User: The target is a glutaredoxin domain-containing protein from Phaeomonas parva.

Target sequence: MAEEETKVAAEAAGAAEEQAKGKCILLVSSTPHTQAHEKHTARGRAVLQARKIVYEEVDGANEENRELRNELFAISGKRGLYPQFFIAYGGHYFFAGDWEKIESLNEMVELDEATIASIKSADPDFLTLDELFGTCERAA

Starting nanobody, numbered sequentially along the chain: QVQLQESGGGLVQAGGSLRLSCAASGNIFGLRAMGWYRQAPGKEREFVAAITRRGYALYADSVKGRFTISRDNAKNTVYLQMNSLKPEDTAVYYCASMRTPYWGQGTQVTVSS

The predicted pose of the binder on its target:
Amino acid sequence: MAEEETKVAAEAAGAAEEQAKGKCILLVSSTPHTQAHEKHTARGRAVLQARKIVYEEVDGANEENRELRNELFAISGKRGLYPQFFIAYGGHYFFAGDWEKIESLNEMVELDEATIASIKSADPDFLTLDELFGTCERAA
Amino acid sequence: QVQLQESGGGLVQAGGSLRLSCAASGNIFGLRAMGWYRQAPGKEREFVAAITRRGYALYADSVKGRFTISRDNAKNTVYLQMNSLKPEDTAVYYCASMRTPYWGQGTQVTVSS
Repeated sequence: MAEEETKVAAEAAGAAEEQAKGKCILLVSSTPHTQAHEKHTARGRAVLQARKIVYEEVDGANEENRELRNELFAISGKRGLYPQFFIAYGGHYFFAGDWEKIESLNEMVELDEATIASIKSADPDFLTLDELFGTCERAA
Repeated sequence: QVQLQESGGGLVQAGGSLRLSCAASGNIFGLRAMGWYRQAPGKEREFVAAITRRGYALYADSVKGRFTISRDNAKNTVYLQMNSLKPEDTAVYYCASMRTPYWGQGTQVTVSS
């Protein structure tokens, strides 16, 4: 790990005096529209827990979260789909991915460093799952 | 053991299209992410595209917008649709499993100007 101070989606923006930390936000619904949303949400929790990423859930079905939910949907462009993963950093929300992206990055966790390097050489914007959430607090 | 067999290579004029296929056989139950690499003469093998078991695709910057990777899990086959081909795309294209690297024999793609 070279530096913790890269930009928010992958790394915290390198604030001069305070090491900013991101908070992982999992947008869920307690009244899921489909069984797929329910299954995907459970898997999303399992992925975050297995990587020891501390996260906060925002229940989109809760009336108190209506404004935040709508803001998150606007950021991702994925209205009505659950779950969605965000990073709250510096007063802003950044879309980390939907269930498909996060599960797919989780699938790639066991790739060796040479394979990851080959991908990054060809796609400099690629981030591993751990890098994507690199600013977020980790559980013990 | 897993065997990967590429097909679909050939000679095509610049601006043309080709579709590569990679059929997997053998003990395929552990296959997850699959990908395409390419190697031009005198160059190192480079990443082109990958697709996860669930269909999430990644691309090298040099091919984004022109190439599309896809897979049919029922047929254990991965495809690379290559559009708007350029002479720089000339290479041997290799199919690979990404997690436990098995490699195909390669298929030649030649793009004439």

All structures and outcomes here are computed, not measured.

The first trial is Tyr56Val in the binder's CDR2. What does it do?

Model: Tyr56 rests against Lys101 and Ser104 on a target helix. Replacing it with valine is predicted to be very harmful. The variant has no reliable pose, perhaps because a short, branched side chain cannot cover the surface that the ring does.

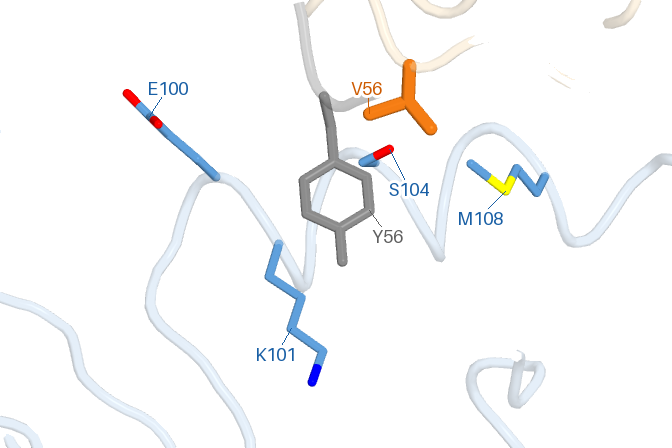
Tyr56Val is shown with the old side chain in gray, the new one in orange, and target Glu100, Lys101, Ser104 and Met108 in blue. These views use one predicted model apiece and draw its polar contacts as dashes; the text counts only contacts that most of the models share.

User: What about Arg32Asn in CDR1?

Model: Arg32 lies against the target's Glu107. The mutation is predicted to weaken binding greatly, and the binder can no longer be placed with confidence. Asparagine gives up both length and positive charge, either of which could matter beside a glutamate.

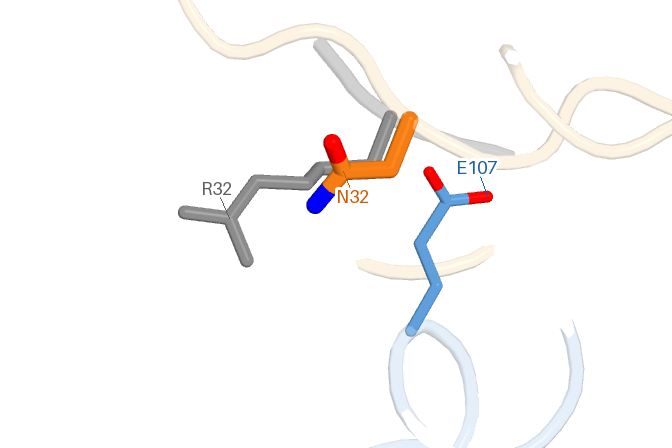
Arg32Asn is shown with target Glu107.

User: How does Leu58Asn in CDR2 fare?

Model: Leu58 touches the target's Met108 and Phe126. The variant underperforms the starting design in silico. Its pose is uncertain, but a polar amide is probably a poor partner for those two hydrophobic side chains.

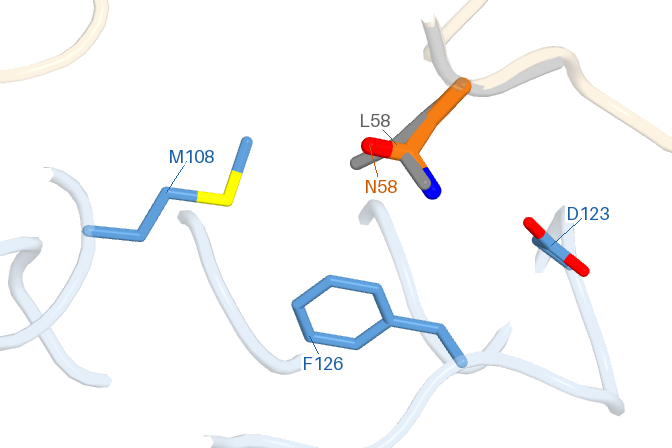
Leu58Asn appears with target Met108, Asp123 and Phe126.

User: And Arg99Leu in CDR3?

Model: Arg99 forms a salt bridge with Glu110 in a target loop. Leucine is predicted to be helpful, making this the best design so far. It packs against both Glu110 and the neighboring target residue Leu111. Surface salt bridges compete with water, so the nonpolar contact may be worth more than the lost charge pair.

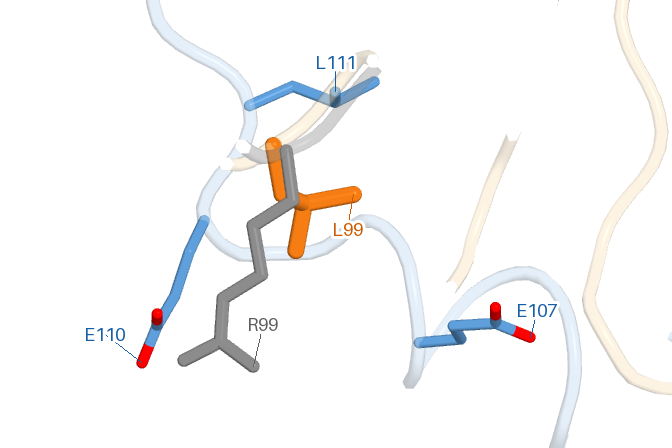
Arg99Leu is drawn with target Glu107, Glu110 and Leu111.

User: With Leu99 in place, what does Met34Leu in CDR1 do?

Model: Met34 has no consistent contact with the target. The mutation is predicted to be advantageous and is carried forward with Arg99Leu. Leu34 makes no steady contact either, but the interface changes around it. Binder Phe29 now meets target Glu110, and binder Arg54 meets target Glu107. That glutamate loses its packing with binder Arg32 and its hydrogen bonds to the backbone of binder Ala33 and Arg53. Leucine may alter how the loops sit, though the contacts do not clearly explain the gain.

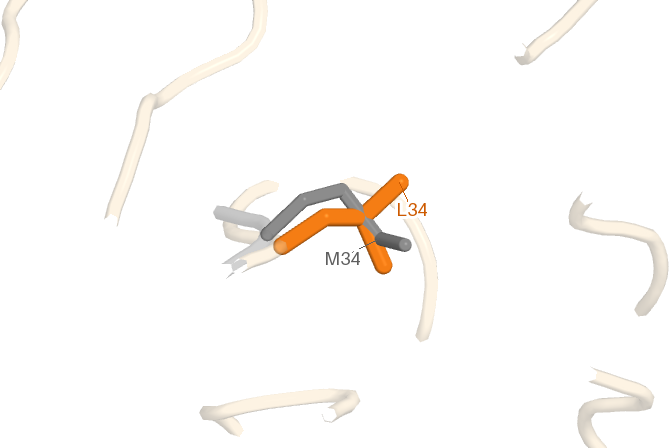
Met34Leu is shown with no target residue near enough to draw.

User: What happens with Phe29Asp in CDR1?

Model: Phe29 leans on the target's Glu110. Aspartate is predicted to be severely damaging, and no dependable pose emerges. It removes the ring and would put a negative charge near the glutamate, so lost packing and repulsion are both plausible causes.

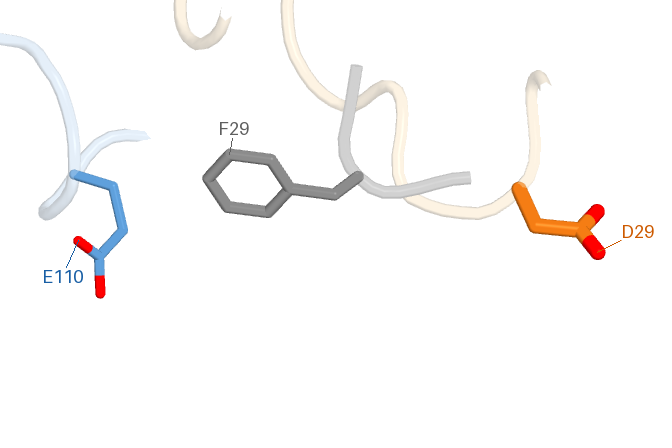
The Phe29Asp variant is laid onto the earlier design's pose, with target Glu110.

User: How about Leu99Lys?

Model: In the best design so far, Leu99 contacts the target's Met108, Glu110 and Leu111. Lysine underperforms it by a wide margin in silico, leaving the pose unresolved. A charged tip probably suits this partly hydrophobic patch less well than leucine does, even with a glutamate nearby. That agrees with leucine's advantage over arginine.

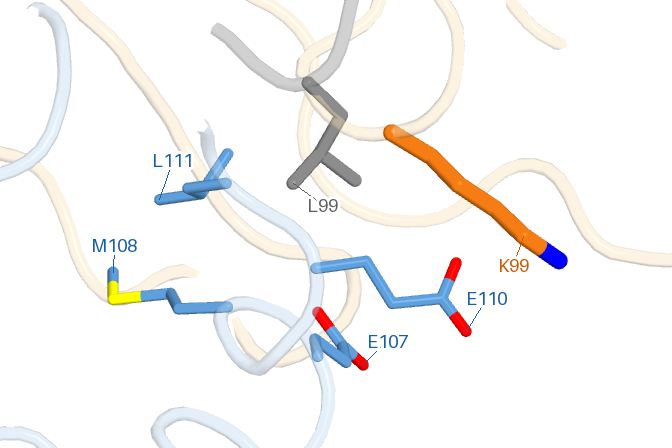
Leu99Lys appears with target Glu107, Met108, Glu110 and Leu111.

User: What does Thr52Leu in CDR2 give?

Model: At this stage Thr52 hydrogen-bonds to target Glu107 and touches target Met108. Leucine is predicted to weaken binding sharply. There is no trustworthy pose to inspect, but leucine lacks the hydroxyl, and its extra bulk may crowd the target helix.

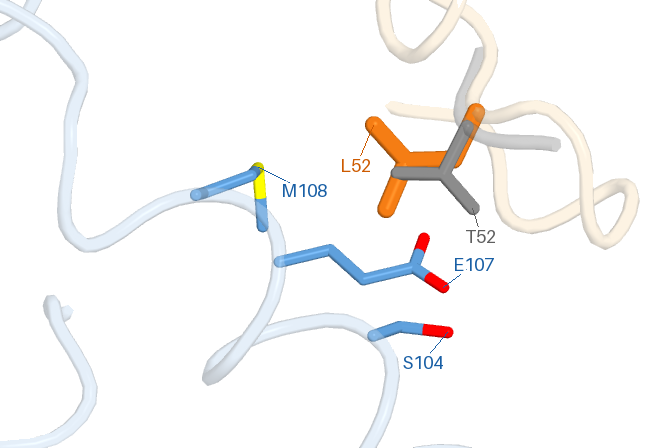
Thr52Leu is shown with target Ser104, Glu107 and Met108.

User: And Leu99Tyr?

Model: This again replaces the leucine lying against target Met108, Glu110 and Leu111. It is predicted to be very harmful, with no convincing placement of the binder. The large, rigid ring may not fit, which suggests that shape matters here as well as nonpolar surface.

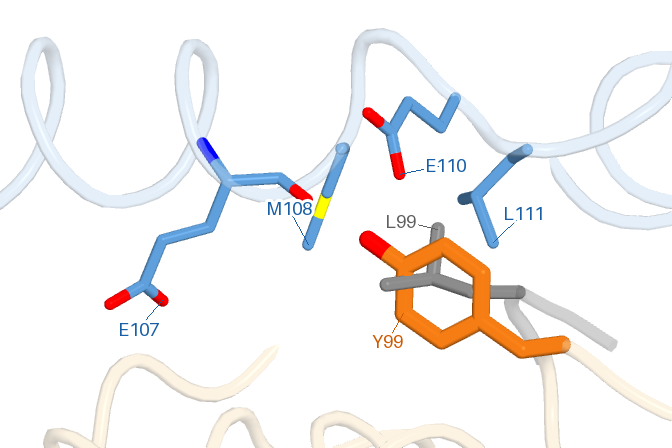
Leu99Tyr is drawn with target Glu107, Met108, Glu110 and Leu111.

User: What is the effect of Arg54Tyr in CDR2?

Model: Arg54 lies across the target's Trp99, Glu103 and Glu107, forming a salt bridge with Glu103. Tyrosine is predicted to strengthen binding greatly, and it joins Met34Leu/Arg99Leu in the best design so far. Tyr54 packs against the same three residues and hydrogen-bonds to both glutamates. Elsewhere on the binder, Arg32 regains its contact with Glu107, and Arg53 forms a salt bridge to it. The ring probably offers a firmer packing surface while retaining polar bonds, and it may help the nearby arginines settle.

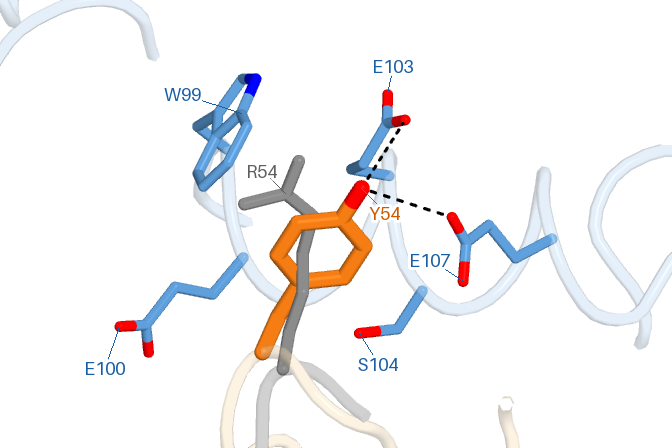
Arg54Tyr is shown with target Trp99, Glu100, Glu103, Ser104 and Glu107.

User: On that design, how does Phe29Tyr do?

Model: Phe29 still rests on target Glu110. Adding a hydroxyl is predicted to be highly damaging. Tyr29 has no stable contact with the target, and binder Tyr54 loses its hydrogen bond to target Glu107. Binder Ala33 trades contact with target Met108 for a backbone hydrogen bond to Glu107, while binder Arg53 and Leu58 gain packing on Glu107 and Met108, respectively. The hydroxyl may be hard to accommodate, moving the ring and disturbing other contacts.

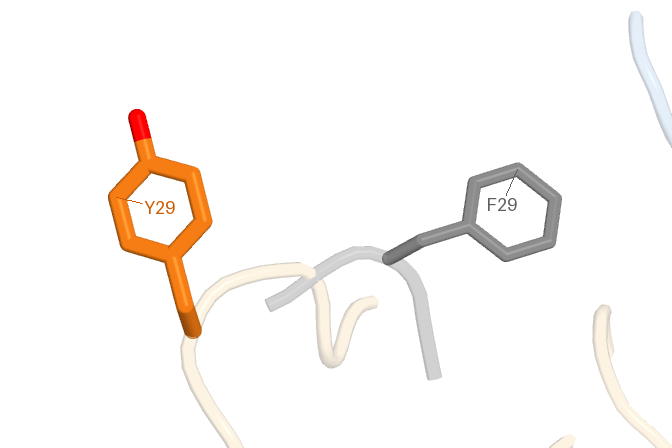
Phe29Tyr is shown with the old binder laid onto the new pose and no target residue close enough to draw.

User: What about Met98Ala in CDR3?

Model: Met98 packs against Ile119 on a target helix. The alanine variant heavily underperforms in silico and has no reliable pose. A lone methyl group probably cannot reach the isoleucine, leaving a gap in the hydrophobic packing.

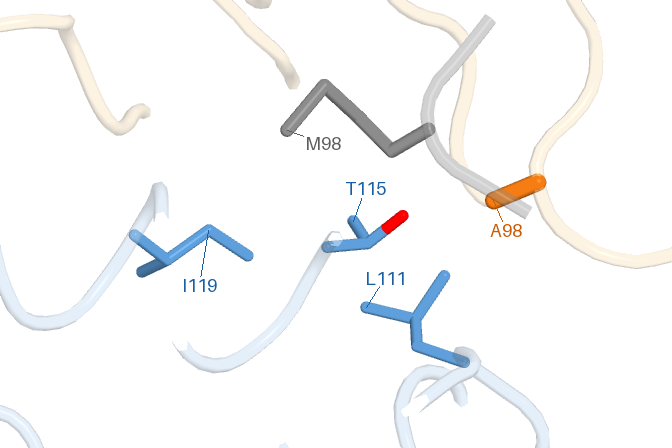
Met98Ala appears with target Leu111, Thr115 and Ile119.

User: How does Arg53Tyr in CDR2 compare?

Model: Arg53 makes the salt bridge to target Glu107. The mutation is predicted to weaken binding substantially. Tyr53 only grazes that glutamate, and its neighbor Tyr54 loses the hydrogen bonds to target Glu103 and Glu107. Target Met108 gains contact with binder Leu58 and loses it with binder Ala33. The positive charge seems useful here, both directly and perhaps in keeping Tyr54 aligned.

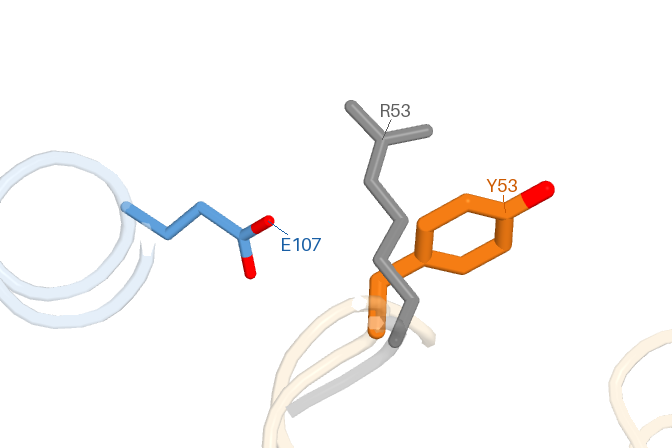
Arg53Tyr is drawn with target Glu107.

User: And Leu58Phe?

Model: In the best design so far, Leu58 touches target Phe126. Phenylalanine is predicted to be harmful. It reaches the target's Met108 and Ile119 as well as Phe126, but the pose shifts. In the binder's framework, Tyr37 switches its hydrogen bond from target Ser118 to Thr115, which binder Phe47 now also touches. Binder Phe29 leaves target Glu110, and binder Ala33 swaps Met108 for a backbone hydrogen bond to target Glu107. The larger ring seems to gain local contacts at the expense of the overall fit.

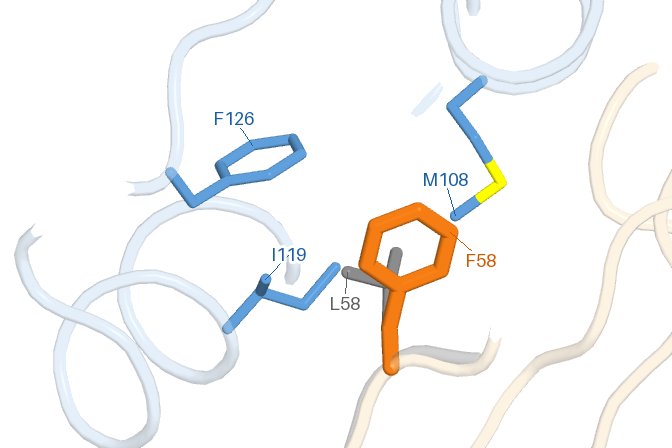
Leu58Phe is shown with target Met108, Ile119 and Phe126, the old binder laid onto the new pose.

User: What comes of Tyr54Asn?

Model: Tyr54 covers target Trp99, Glu103 and Glu107, with hydrogen bonds to the last two. Asparagine is predicted to be very damaging. In place of those contacts, it hydrogen-bonds to the backbone of target Glu100. Binder Arg32 comes away from Glu107, and target Met108 exchanges binder Ala33 for Leu58. Asparagine is probably too small to span the patch, and its hydrogen bond does not appear to compensate.

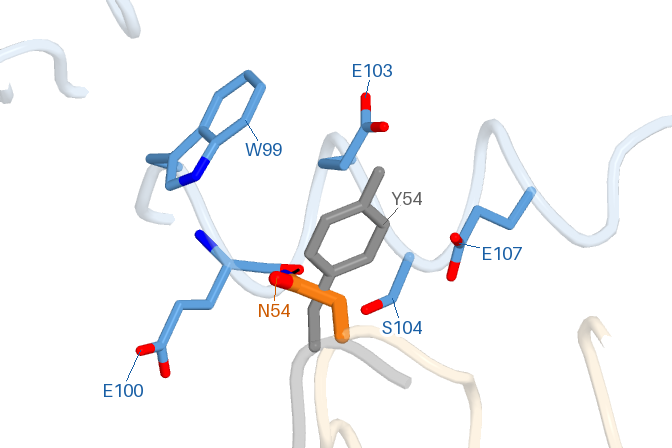
Tyr54Asn appears with target Trp99, Glu100, Glu103, Ser104 and Glu107.

User: What about Tyr54Lys?

Model: This replaces the same ring on target Trp99, Glu103 and Glu107. Lysine underperforms it markedly in silico. Lys54 still lies against the glutamates, but lacks the hydrogen bonds and the Trp99 contact, and its charge comes close to the target's Arg43. Binder Leu58 also picks up target Met108. Lost ring packing and repulsion from Arg43 are likely causes, so an acidic patch need not favor a positive side chain.

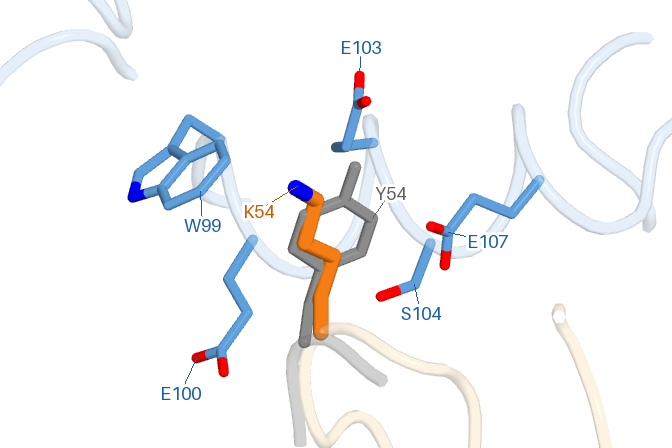
Tyr54Lys is drawn with target Trp99, Glu100, Glu103, Ser104 and Glu107.

User: How does Arg32Ser fare?

Model: Arg32 sits against target Glu107. Serine is predicted to be harmful. It scarcely reaches the glutamate, and binder Phe29 loses target Glu110. Target Met108 loses binder Ala33 and Thr52 while gaining Leu58. As with asparagine, a shorter, neutral side chain may hold CDR1 less well against this acidic surface.

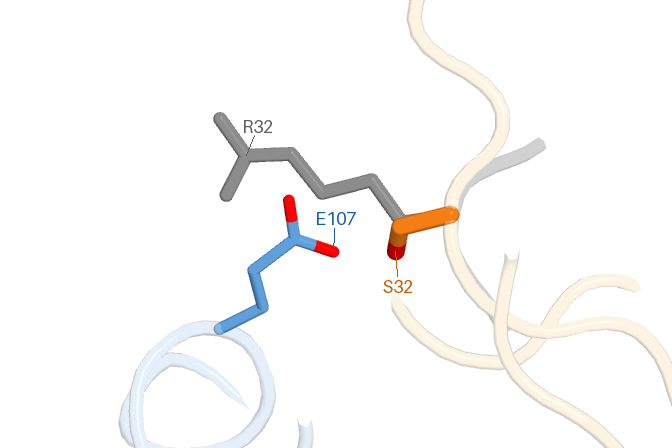
Arg32Ser is shown with target Glu107.

User: Which design is best overall, and what does this target want from a binder?

Model: The best is Met34Leu/Arg54Tyr/Arg99Leu, which far outperforms the starting design in silico and has a confidently predicted interface.

Its sequence: QVQLQESGGGLVQAGGSLRLSCAASGNIFGLRALGWYRQAPGKEREFVAAITRYGYALYADSVKGRFTISRDNAKNTVYLQMNSLKPEDTAVYYCASMLTPYWGQGTQVTVSS

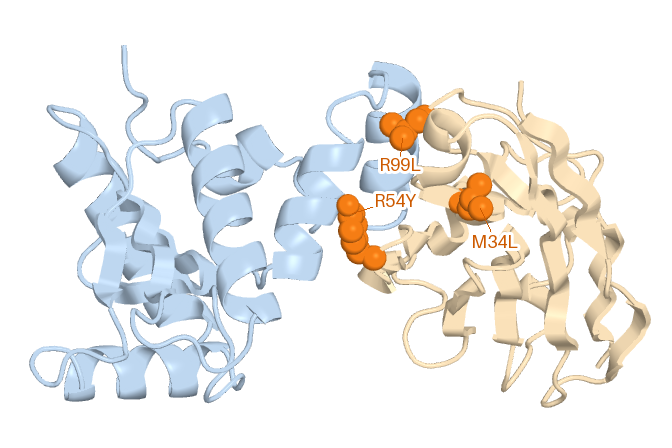
The whole final complex shows the target in pale blue, the binder in pale orange, and the side chains changed by Met34Leu/Arg54Tyr/Arg99Leu as orange spheres.

Along the target helix from Trp99 to Met108, the predictions favor a mix of packing and polar bonds. Binder position 54 does best with tyrosine, which covers Trp99 and hydrogen-bonds to Glu103 and Glu107. Arginines at binder positions 32 and 53 also engage Glu107. Position 56 prefers its aromatic ring against target Lys101 and Ser104, and position 52 prefers the small threonine, which hydrogen-bonds to Ser104 in the final model.

Beyond that helix, they favor closely fitted nonpolar side chains on the binder: Phe29 against target Glu110, Leu99 against Met108, Glu110 and Leu111, Met98 against Ile119, and Leu58 against Phe126. Binder Leu34 appears to help indirectly. The framework adds contacts that no trial mutates, including Tyr37 with target Ser118, Phe47 with Ile119 and Ala122, and a salt bridge from Lys64 to Asp123.

On the binder, the predictions argue against shortening the side chains at 32, 54, 56 or 98, adding bulk at 52 or 58, and placing charge at 29, 54 or 99 or a polar amide at 58. Tyrosine's predicted benefit is specific to its site, since it is disfavored at 29, 53 and 99.